# Side-chain replacements in a minibinder against a Rhodoferax hemerythrin-like domain-containing protein

The target is a hemerythrin-like domain-containing protein from Rhodoferax.

Target sequence: MPTPPDSSSAALIEHILNTFHEGHRRDLPALINLARQLPTTGAAPSFADELQALMLDLEAHMFKEEMRLFPMMEQGGNTLIGLLINDMEQEHARHSQHTPQMTARLAALQVPPDHQTTLNALRTGWQAFLDELAQHVAAEDNGLFLMFKTPDTDV

Starting binder sequence: MSEEDEPLTPAESAEVLAFLEKNARKNPIAAFYLAFFLKHGDDPEYFNPLGVRWMARRIRRWDAQ

Backbone model:
Amino acid sequence: MPTPPDSSSAALIEHILNTFHEGHRRDLPALINLARQLPTTGAAPSFADELQALMLDLEAHMFKEEMRLFPMMEQGGNTLIGLLINDMEQEHARHSQHTPQMTARLAALQVPPDHQTTLNALRTGWQAFLDELAQHVAAEDNGLFLMFKTPDTDV
Amino acid sequence: MSEEDEPLTPAESAEVLAFLEKNARKNPIAAFYLAFFLKHGDDPEYFNPLGVRWMARRIRRWDAQ
């Protein structure tokens, strides 16, 4: 380990909070607003409905990290932290399983010419969100969470 | 135990609400947590005494900027 675990984990937690958690909270409502400006097909769920569901799921996820996991990490962990980390990793995997179909749906969407600029903005913003989400998950799964797993434990 | 995994008592919940309402107009972190507290403040999966202390410190650190 090139740095002490406590100083590395605290800095990484601050980075995750200030960059990714706050970024998602800012950016997802903006994407939902763009999606709601598009004509609807009438079929449920709409792409805006799917974004709303993703936002609510990600909010619940981030609150569990902020209100339970990160406080436990600051105190040096406890016997329950491995279970909570596993739950968070499973939620990350669920997000990764669902977003490719949303991407494909958005790529296939057709709108009248008057709405093409809005659709282009939504597509660009969606890809930027996916890139940030991937970085967020990597910082947690491949960085922060490894600091608190019992390494090499087979229990 | 009233720490990591226990629900807030009614007195603690009232204190959290008052704290968030006091700070939410000028502190965006407090505003976000207030919105979530109004929806889920009675849910021990989301609000517990340890998390609340950590949250309060975050809010105060923002104010000190």
């Amino acid at each position: 380990m090139p740095t002490p675990p406590d100083s590395s984990s605290a800095a990484l937690i601050e980075h995750i909070l200030n960059t990714f958690h706050e970024g998602h909270r800012r950016d997802l409502p903006a994407l939902i607003n763009l999606a709601r400006q598009l004509p609807t097909t009438g079929a449920a769920p709409s792409f805006a409905d799917e974004l709303q569901a993703l936002m609510l799921d990600l909010e619940a996820h981030m609150f569990k990290e902020e209100m339970r996991l990160f406080p436990m990490m600051e105190q040096g962990g406890n016997t329950l932290i491995g279970l909570l980390i596993n739950d968070m990793e499973q939620e990350h995997a669920r997000h990764s399983q669902h977003t490719p179909q949303m991407t494909a749906r958005l790529a296939a969407l057709q709108v009248p010419p008057d709405h093409q600029t809005t659709l282009n903005a939504l597509r660009t913003g969606w890809q930027a969100f996916l890139d940030e989400l991937a970085q967020h998950v990597a910082a947690e799964d491949n960085g922060l969470f490894l600091m608190f797993k019992t390494p090499d434990t087979d229990v | 135990m009233s720490e990591e995994d226990e629900p807030l008592t009614p007195a603690e919940s009232a204190e959290v609400l008052a704290f968030l309402e006091k700070n939410a107009r000028k502190n965006p972190i407090a505003a976000f947590y207030l919105a979530f507290f109004l929806k889920h403040g009675d849910d021990p999966e989301y609000f517990n005494p340890l998390g609340v202390r950590w949250m309060a410190r975050r809010i105060r650190r923002w104010d000190a900027q």

All structures and binding effects described here, however plausible, are computed predictions rather than measurements.

## Step 1: Y33N

Y33N, in the binder's second helix, underperforms the starting design in silico and is set aside. Y33 lies against target F63 and M67 and hydrogen-bonds to E66. Asparagine keeps only the F63 contact, probably because it is too short to reach the others.

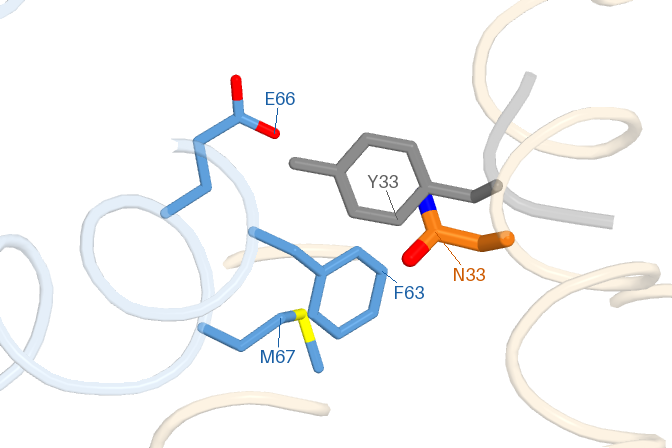
Binder Y33N beside target F63, E66 and M67, with the old side chain gray, the new one orange and target residues blue. Dashes in these pictures mark polar contacts in a single prediction; only those that persist from model to model count as bonds in the text.

## Step 2: F47I

The loop replacement F47I also underperforms the starting design. F47 rests on target M67, which isoleucine only grazes, and neighboring binder N48 loses its hydrogen bond to the M67 backbone. The ring may help seat this loop.

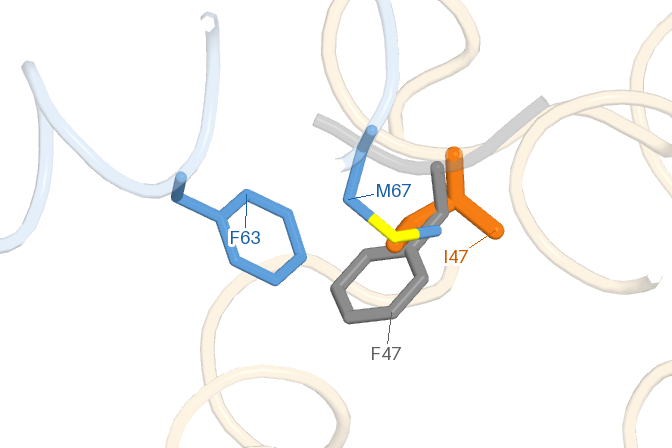
Binder F47I with target F63 and M67.

## Step 3: F36N and G51Q

Together, F36N in helix 2 and G51Q in helix 3 underperform by a wide margin, leaving the starting design in place. Beforehand, F36 covers target F63, and G51 just brushes M67 and P71. The variant has no reliable predicted pose, and the effects of the two replacements cannot be separated.

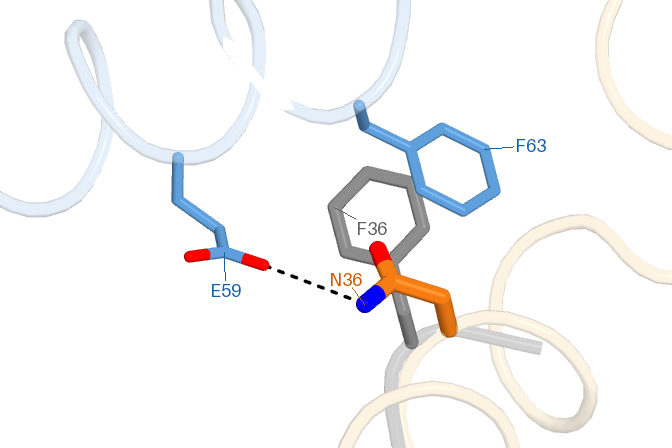
Binder F36N with target E59 and F63.

## Step 4: W62R

W62R, in helix 3, outperforms the starting design in silico and becomes the best design so far. The tryptophan has no lasting contact with the target, whereas arginine forms a salt bridge with target E22. The gain plausibly comes from putting a long, positive side chain within reach of that acid.

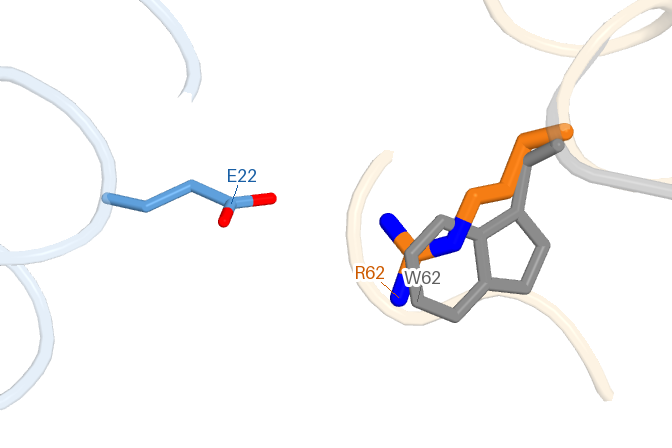
Binder W62R with target E22.

## Step 5: M55I

With M55I in helix 3, the binder underperforms the best design so far, so methionine stays. Both side chains touch target M67, but their surroundings change. Binder F32 and Y46 pick up contacts with target E59 and F63, respectively, while binder Y33 loses M67 and R58 loses its salt bridge to E66. The stiffer, branched isoleucine may disturb its neighbors.

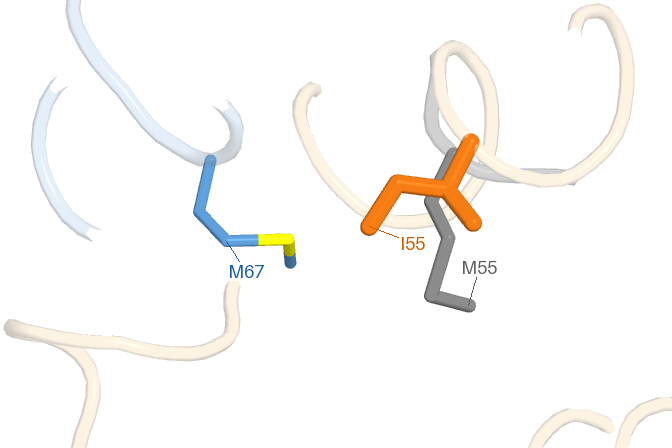
Binder M55I with target M67.

## Step 6: F36W and W54F

The pair F36W and W54F outperforms the best design so far and is carried forward. In helix 2, W36 extends the old contact with target F63 to A60. In helix 3, F54 keeps target L17, F70, P71 and E74, but gives up I13 and the hydrogen bond to E74.

Binder F32, Y46 and F47 also gain contact with F63, while Y46 leaves A60 and E45 loses its salt bridge to target K64. Fuller burial of F63 may outweigh the losses, though neither replacement can be credited alone.

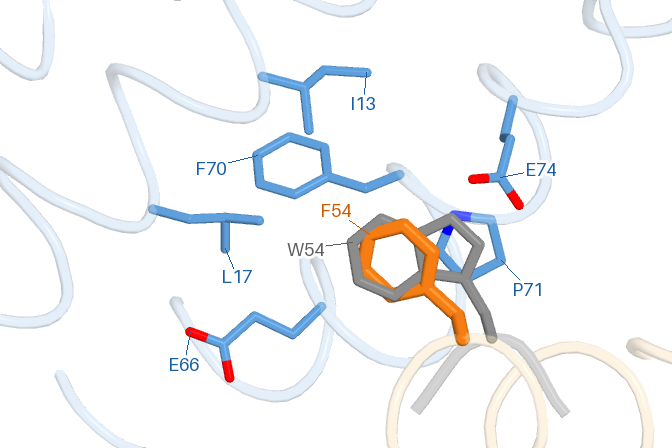
Binder W54F with target I13, L17, E66, F70, P71 and E74.

## Step 7: E4T and R58Q

Combining E4T in the N-terminal loop with R58Q in helix 3 underperforms in silico, and both are dropped. T4 loses the glutamate's contacts with target R68, M72 and N78. Q58 still touches target L17 but cannot form the arginine's salt bridges to E22 and E66, and binder N48 loses its hydrogen bond to M67. The missing positive charge is a likely contributor, although it is not isolated here.

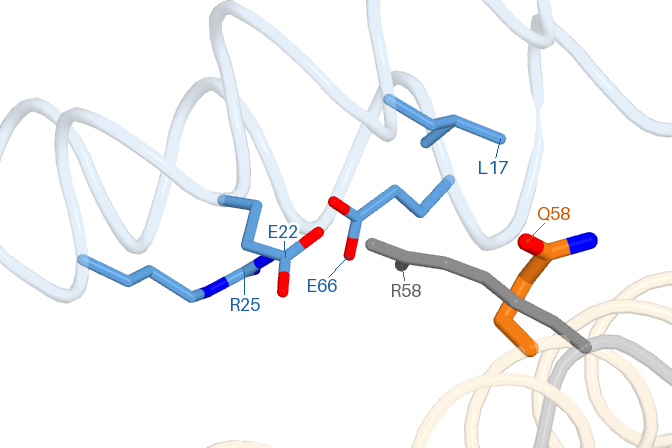
Binder R58Q with target L17, E22, R25 and E66.

## Step 8: G51L

G51L heavily underperforms the best design so far and is discarded. No dependable pose emerges. Since even glycine lightly touches target M67 and P71, helix 3 probably passes too close here to accommodate a larger residue.

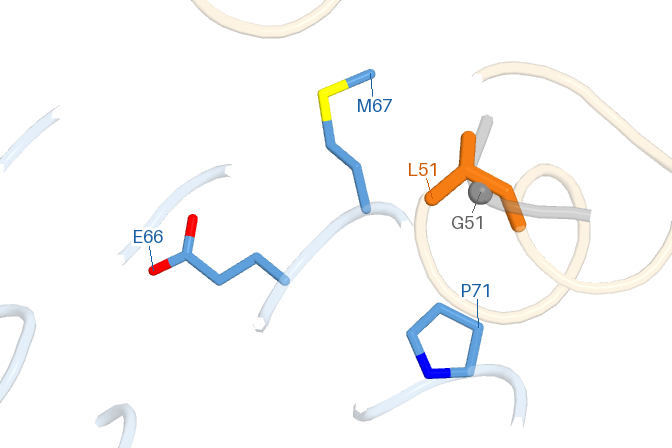
Binder G51L with target E66, M67 and P71.

## Step 9: D5G

D5G performs about level with the best design so far and is not adopted. Glycine removes the N-terminal loop's salt bridge to target R68, and binder E4 loses M72 and N78. Meanwhile, binder W36 trades target A60 for E59, and R58 gains a hydrogen bond to the L17 backbone. The D5 salt bridge appears dispensable.

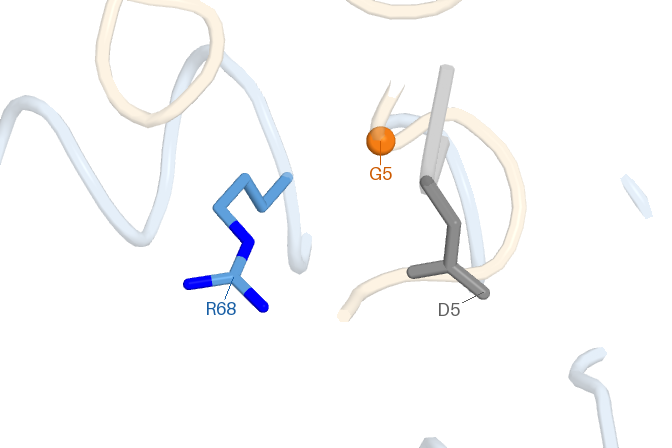
Binder D5G with target R68.

## Step 10: F32D

F32D, in helix 2, outperforms the best design so far in silico and takes its place. The phenylalanine touches target R25, E59 and F63; aspartate keeps only R25. Binder W36 gains E59 and E45 regains its salt bridge to K64, while F47 leaves F63. An acid plausibly suits the positive R25 better than a ring does, although no salt bridge between them is modelled at this stage.

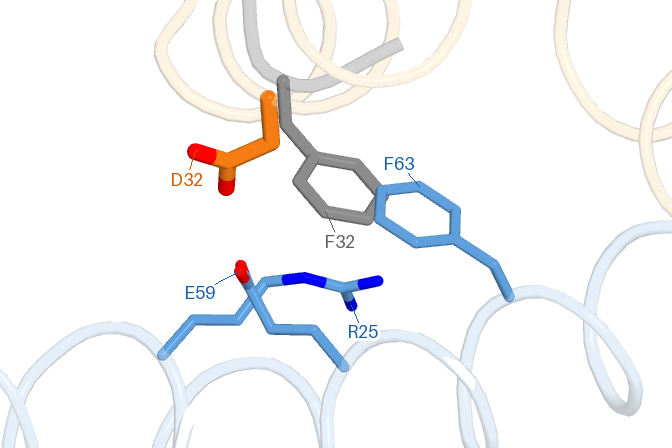
Binder F32D with target R25, E59 and F63.

## Step 11: R61K

R61K in helix 3 makes no appreciable difference, and arginine is retained. Either residue forms a salt bridge with target E14, suggesting that charge matters more here than shape.

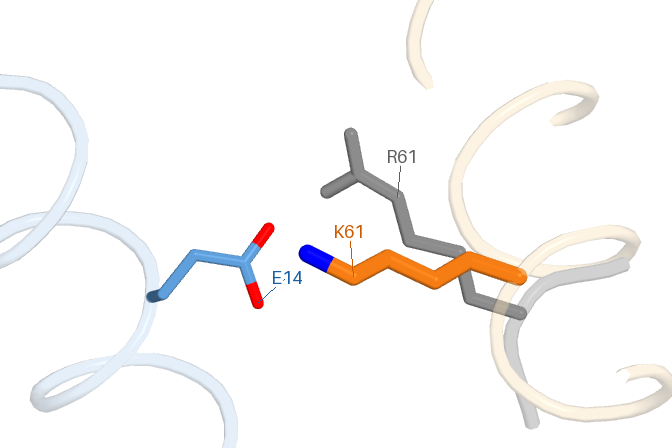
Binder R61K with target E14.

## Step 12: Y33H

Y33H underperforms the best design so far by a large margin and is not kept. Tyrosine lies across target F63, E66 and M67 and hydrogen-bonds to E66. The histidine variant cannot be placed with confidence, so there are no new contacts to explain the drop.

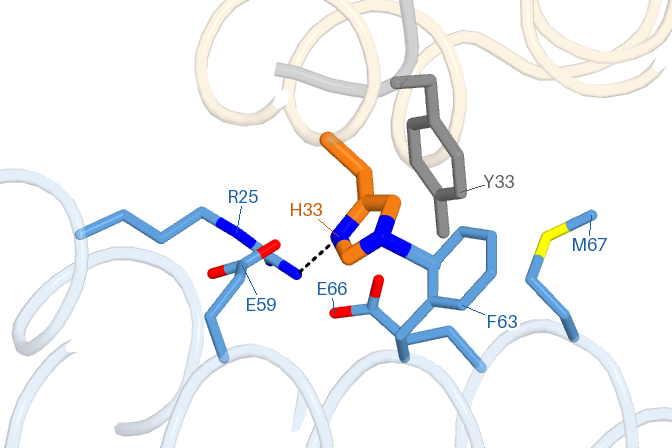
Binder Y33H with target R25, E59, F63, E66 and M67.

## Step 13: P44Y

The loop replacement P44Y sharply underperforms in silico, so proline remains. P44 only skims target R68, and the variant yields no trustworthy pose. Proline may shape the loop that carries binder Y46, F47 and N48, or tyrosine may simply be too bulky.

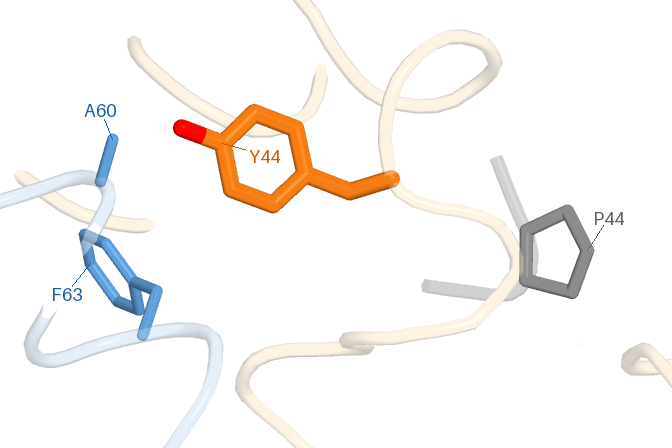
Binder P44Y laid onto the earlier design's pose, with target A60 and F63.

## Step 14: D32N, Y33D and F54Y

The combination of D32N, Y33D and F54Y greatly underperforms the best design so far and is set aside. It removes the binder's charge beside target R25, swaps the ring on F63 and M67 for an acid near E66, and adds a hydroxyl to the ring facing L17, F70 and P71. Any of these could contribute, and the predicted pose is too uncertain to tell.

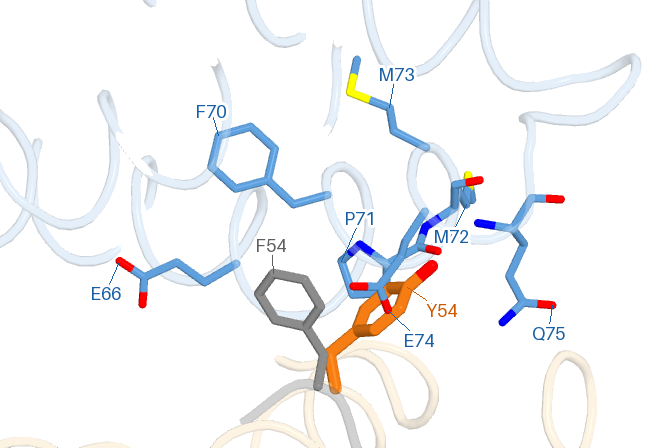
Binder F54Y laid onto the earlier design's pose, with target E66, F70, P71 and E74 among the residues drawn.

## Step 15: E6R, V16T and R57K

With E6R, V16T and R57K, the binder outperforms the best design so far, and all three are carried forward. Position 6 in the N-terminal loop and position 16 in helix 1 have no persistent target contact before or after. In helix 3, K57 preserves the arginine's salt bridge to target E74, while binder E45 loses its bridge to K64. These contacts do not explain the gain.

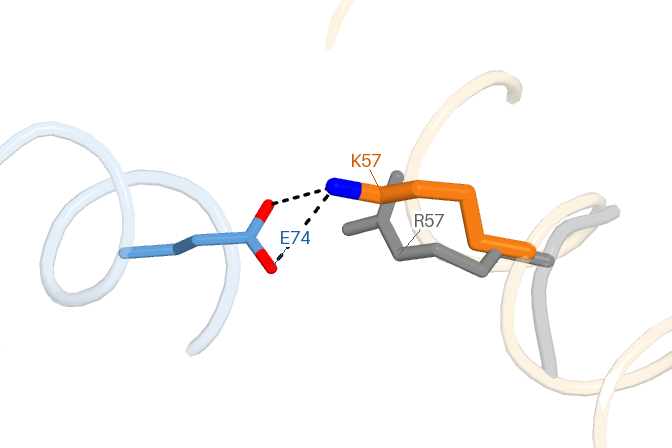
Binder R57K with target E74.

## Step 16: Y33H

On this updated background, Y33H roughly matches the best design so far in silico, and tyrosine stays. Histidine keeps target F63, M67 and the hydrogen bond to E66. Binder W36 gains a hydrogen bond to E59 and F47 regains F63, but D32 sits near the like-charged E59. Binder Y46 loses K64, N48 loses M67, and R58 loses its bridge to E22.

The contrast with step 12 shows that one replacement can fare very differently in closely related sequences.

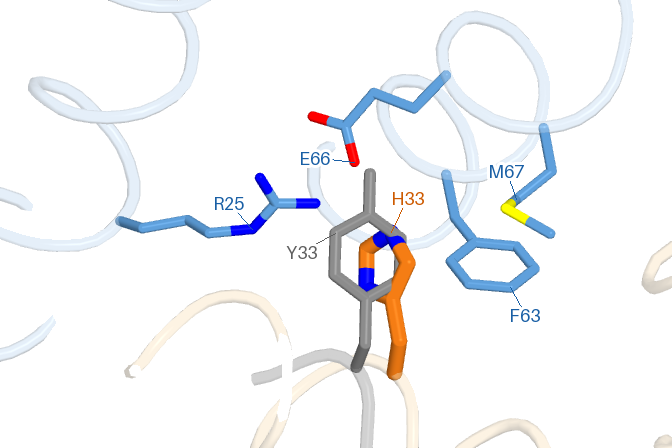
Binder Y33H with target R25, F63, E66 and M67.

## Step 17: E4S

E4S neither outperforms nor underperforms the best design so far, and is left out. By now, E4 has no stable hold on the target. S4 makes a backbone hydrogen bond to target R68 and touches M72, which binder L50 loses. These shifting N-terminal contacts seem to add little.

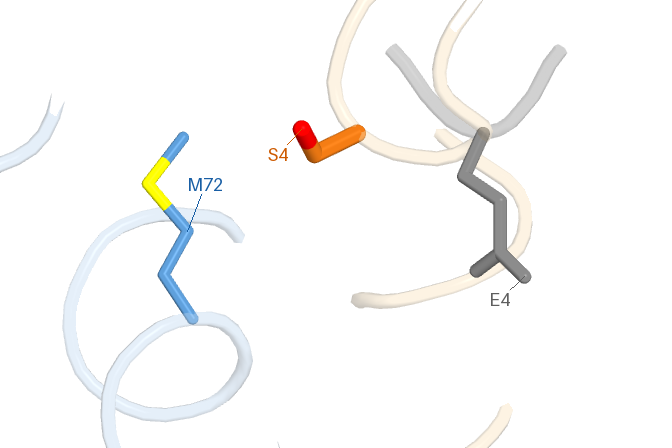
Binder E4S with target M72.

## Step 18: R58E

Reversing the charge with R58E underperforms in silico, so arginine stays. Glutamate keeps the contact with target L17 but loses the salt bridges to E22 and E66 and lies close to the negative E14. Together with step 7, this suggests that a positive charge is worthwhile here despite the nearby target R25.

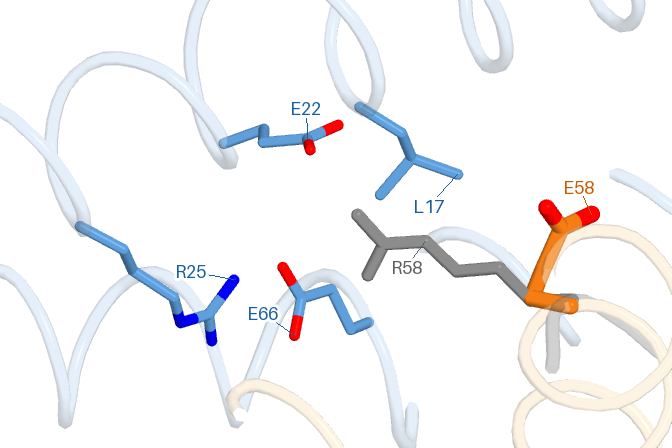
Binder R58E with target L17, E22, R25 and E66.

## Step 19: D32A, Y33P and G51A

D32A, Y33P and G51A together underperform the best design so far by a wide margin and are not adopted. A32 loses the salt bridge that D32 now makes with target R25, P33 only grazes F63, and A51 presses on M67. The binder shifts, losing its D5 bridge to R68, Y46 contact with K64 and N48 hydrogen bond to M67. Proline may distort helix 2 and alanine may crowd helix 3, but their shares are unknown.

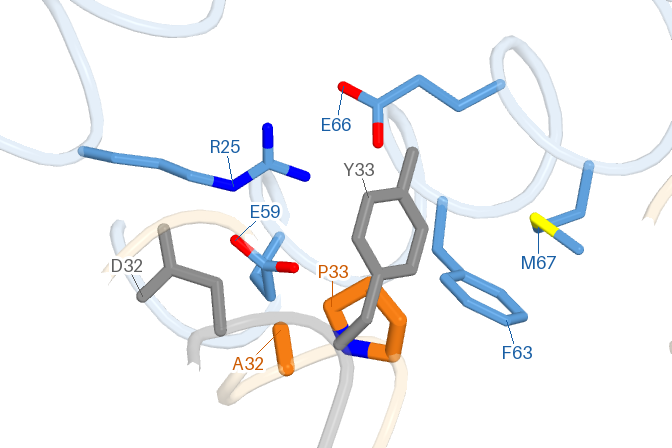
Binder Y33P and D32A with target R25, E59, F63, E66 and M67.

## The final design

The overall best is the design from step 15, which carries E6R, V16T, F32D, F36W, W54F, R57K and W62R. It far outperforms the starting design in silico and has a confidently predicted interface.

Final binder sequence: MSEEDRPLTPAESAETLAFLEKNARKNPIAADYLAWFLKHGDDPEYFNPLGVRFMAKRIRRRDAQ

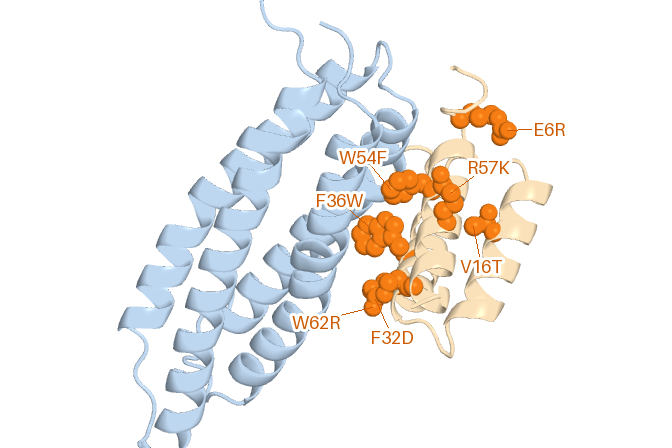
The final complex, with the target pale blue, the binder pale orange and side chains that differ from the start as orange spheres.

## What this target wants from a binder

The predictions favor aromatic cover for target F63 and M67, supplied by binder Y33, W36, Y46 and F47 and supported by M55 and the N48 hydrogen bond. Y33 also hydrogen-bonds to target E66, and histidine substitutes for it in only one of the backgrounds tried. Binder L50 and F54 extend the hydrophobic contact over target P71, with F54 reaching L17 and F70.

Around this core, the predictions favor complementary charges. Binder K57 faces target E74, R58 faces E22 and E66, R61 faces E14, and R62 faces E22. Lysine serves as well as arginine at 61. At binder position 32, beside target R25, aspartate is preferred to phenylalanine. The N-terminal contacts at 4 and 5 appear negotiable.

The modelled results argue against enlarging binder G51, putting tyrosine in place of P44, removing the ring at 33, introducing isoleucine at 47 or 55, and giving up the positive charge at 58.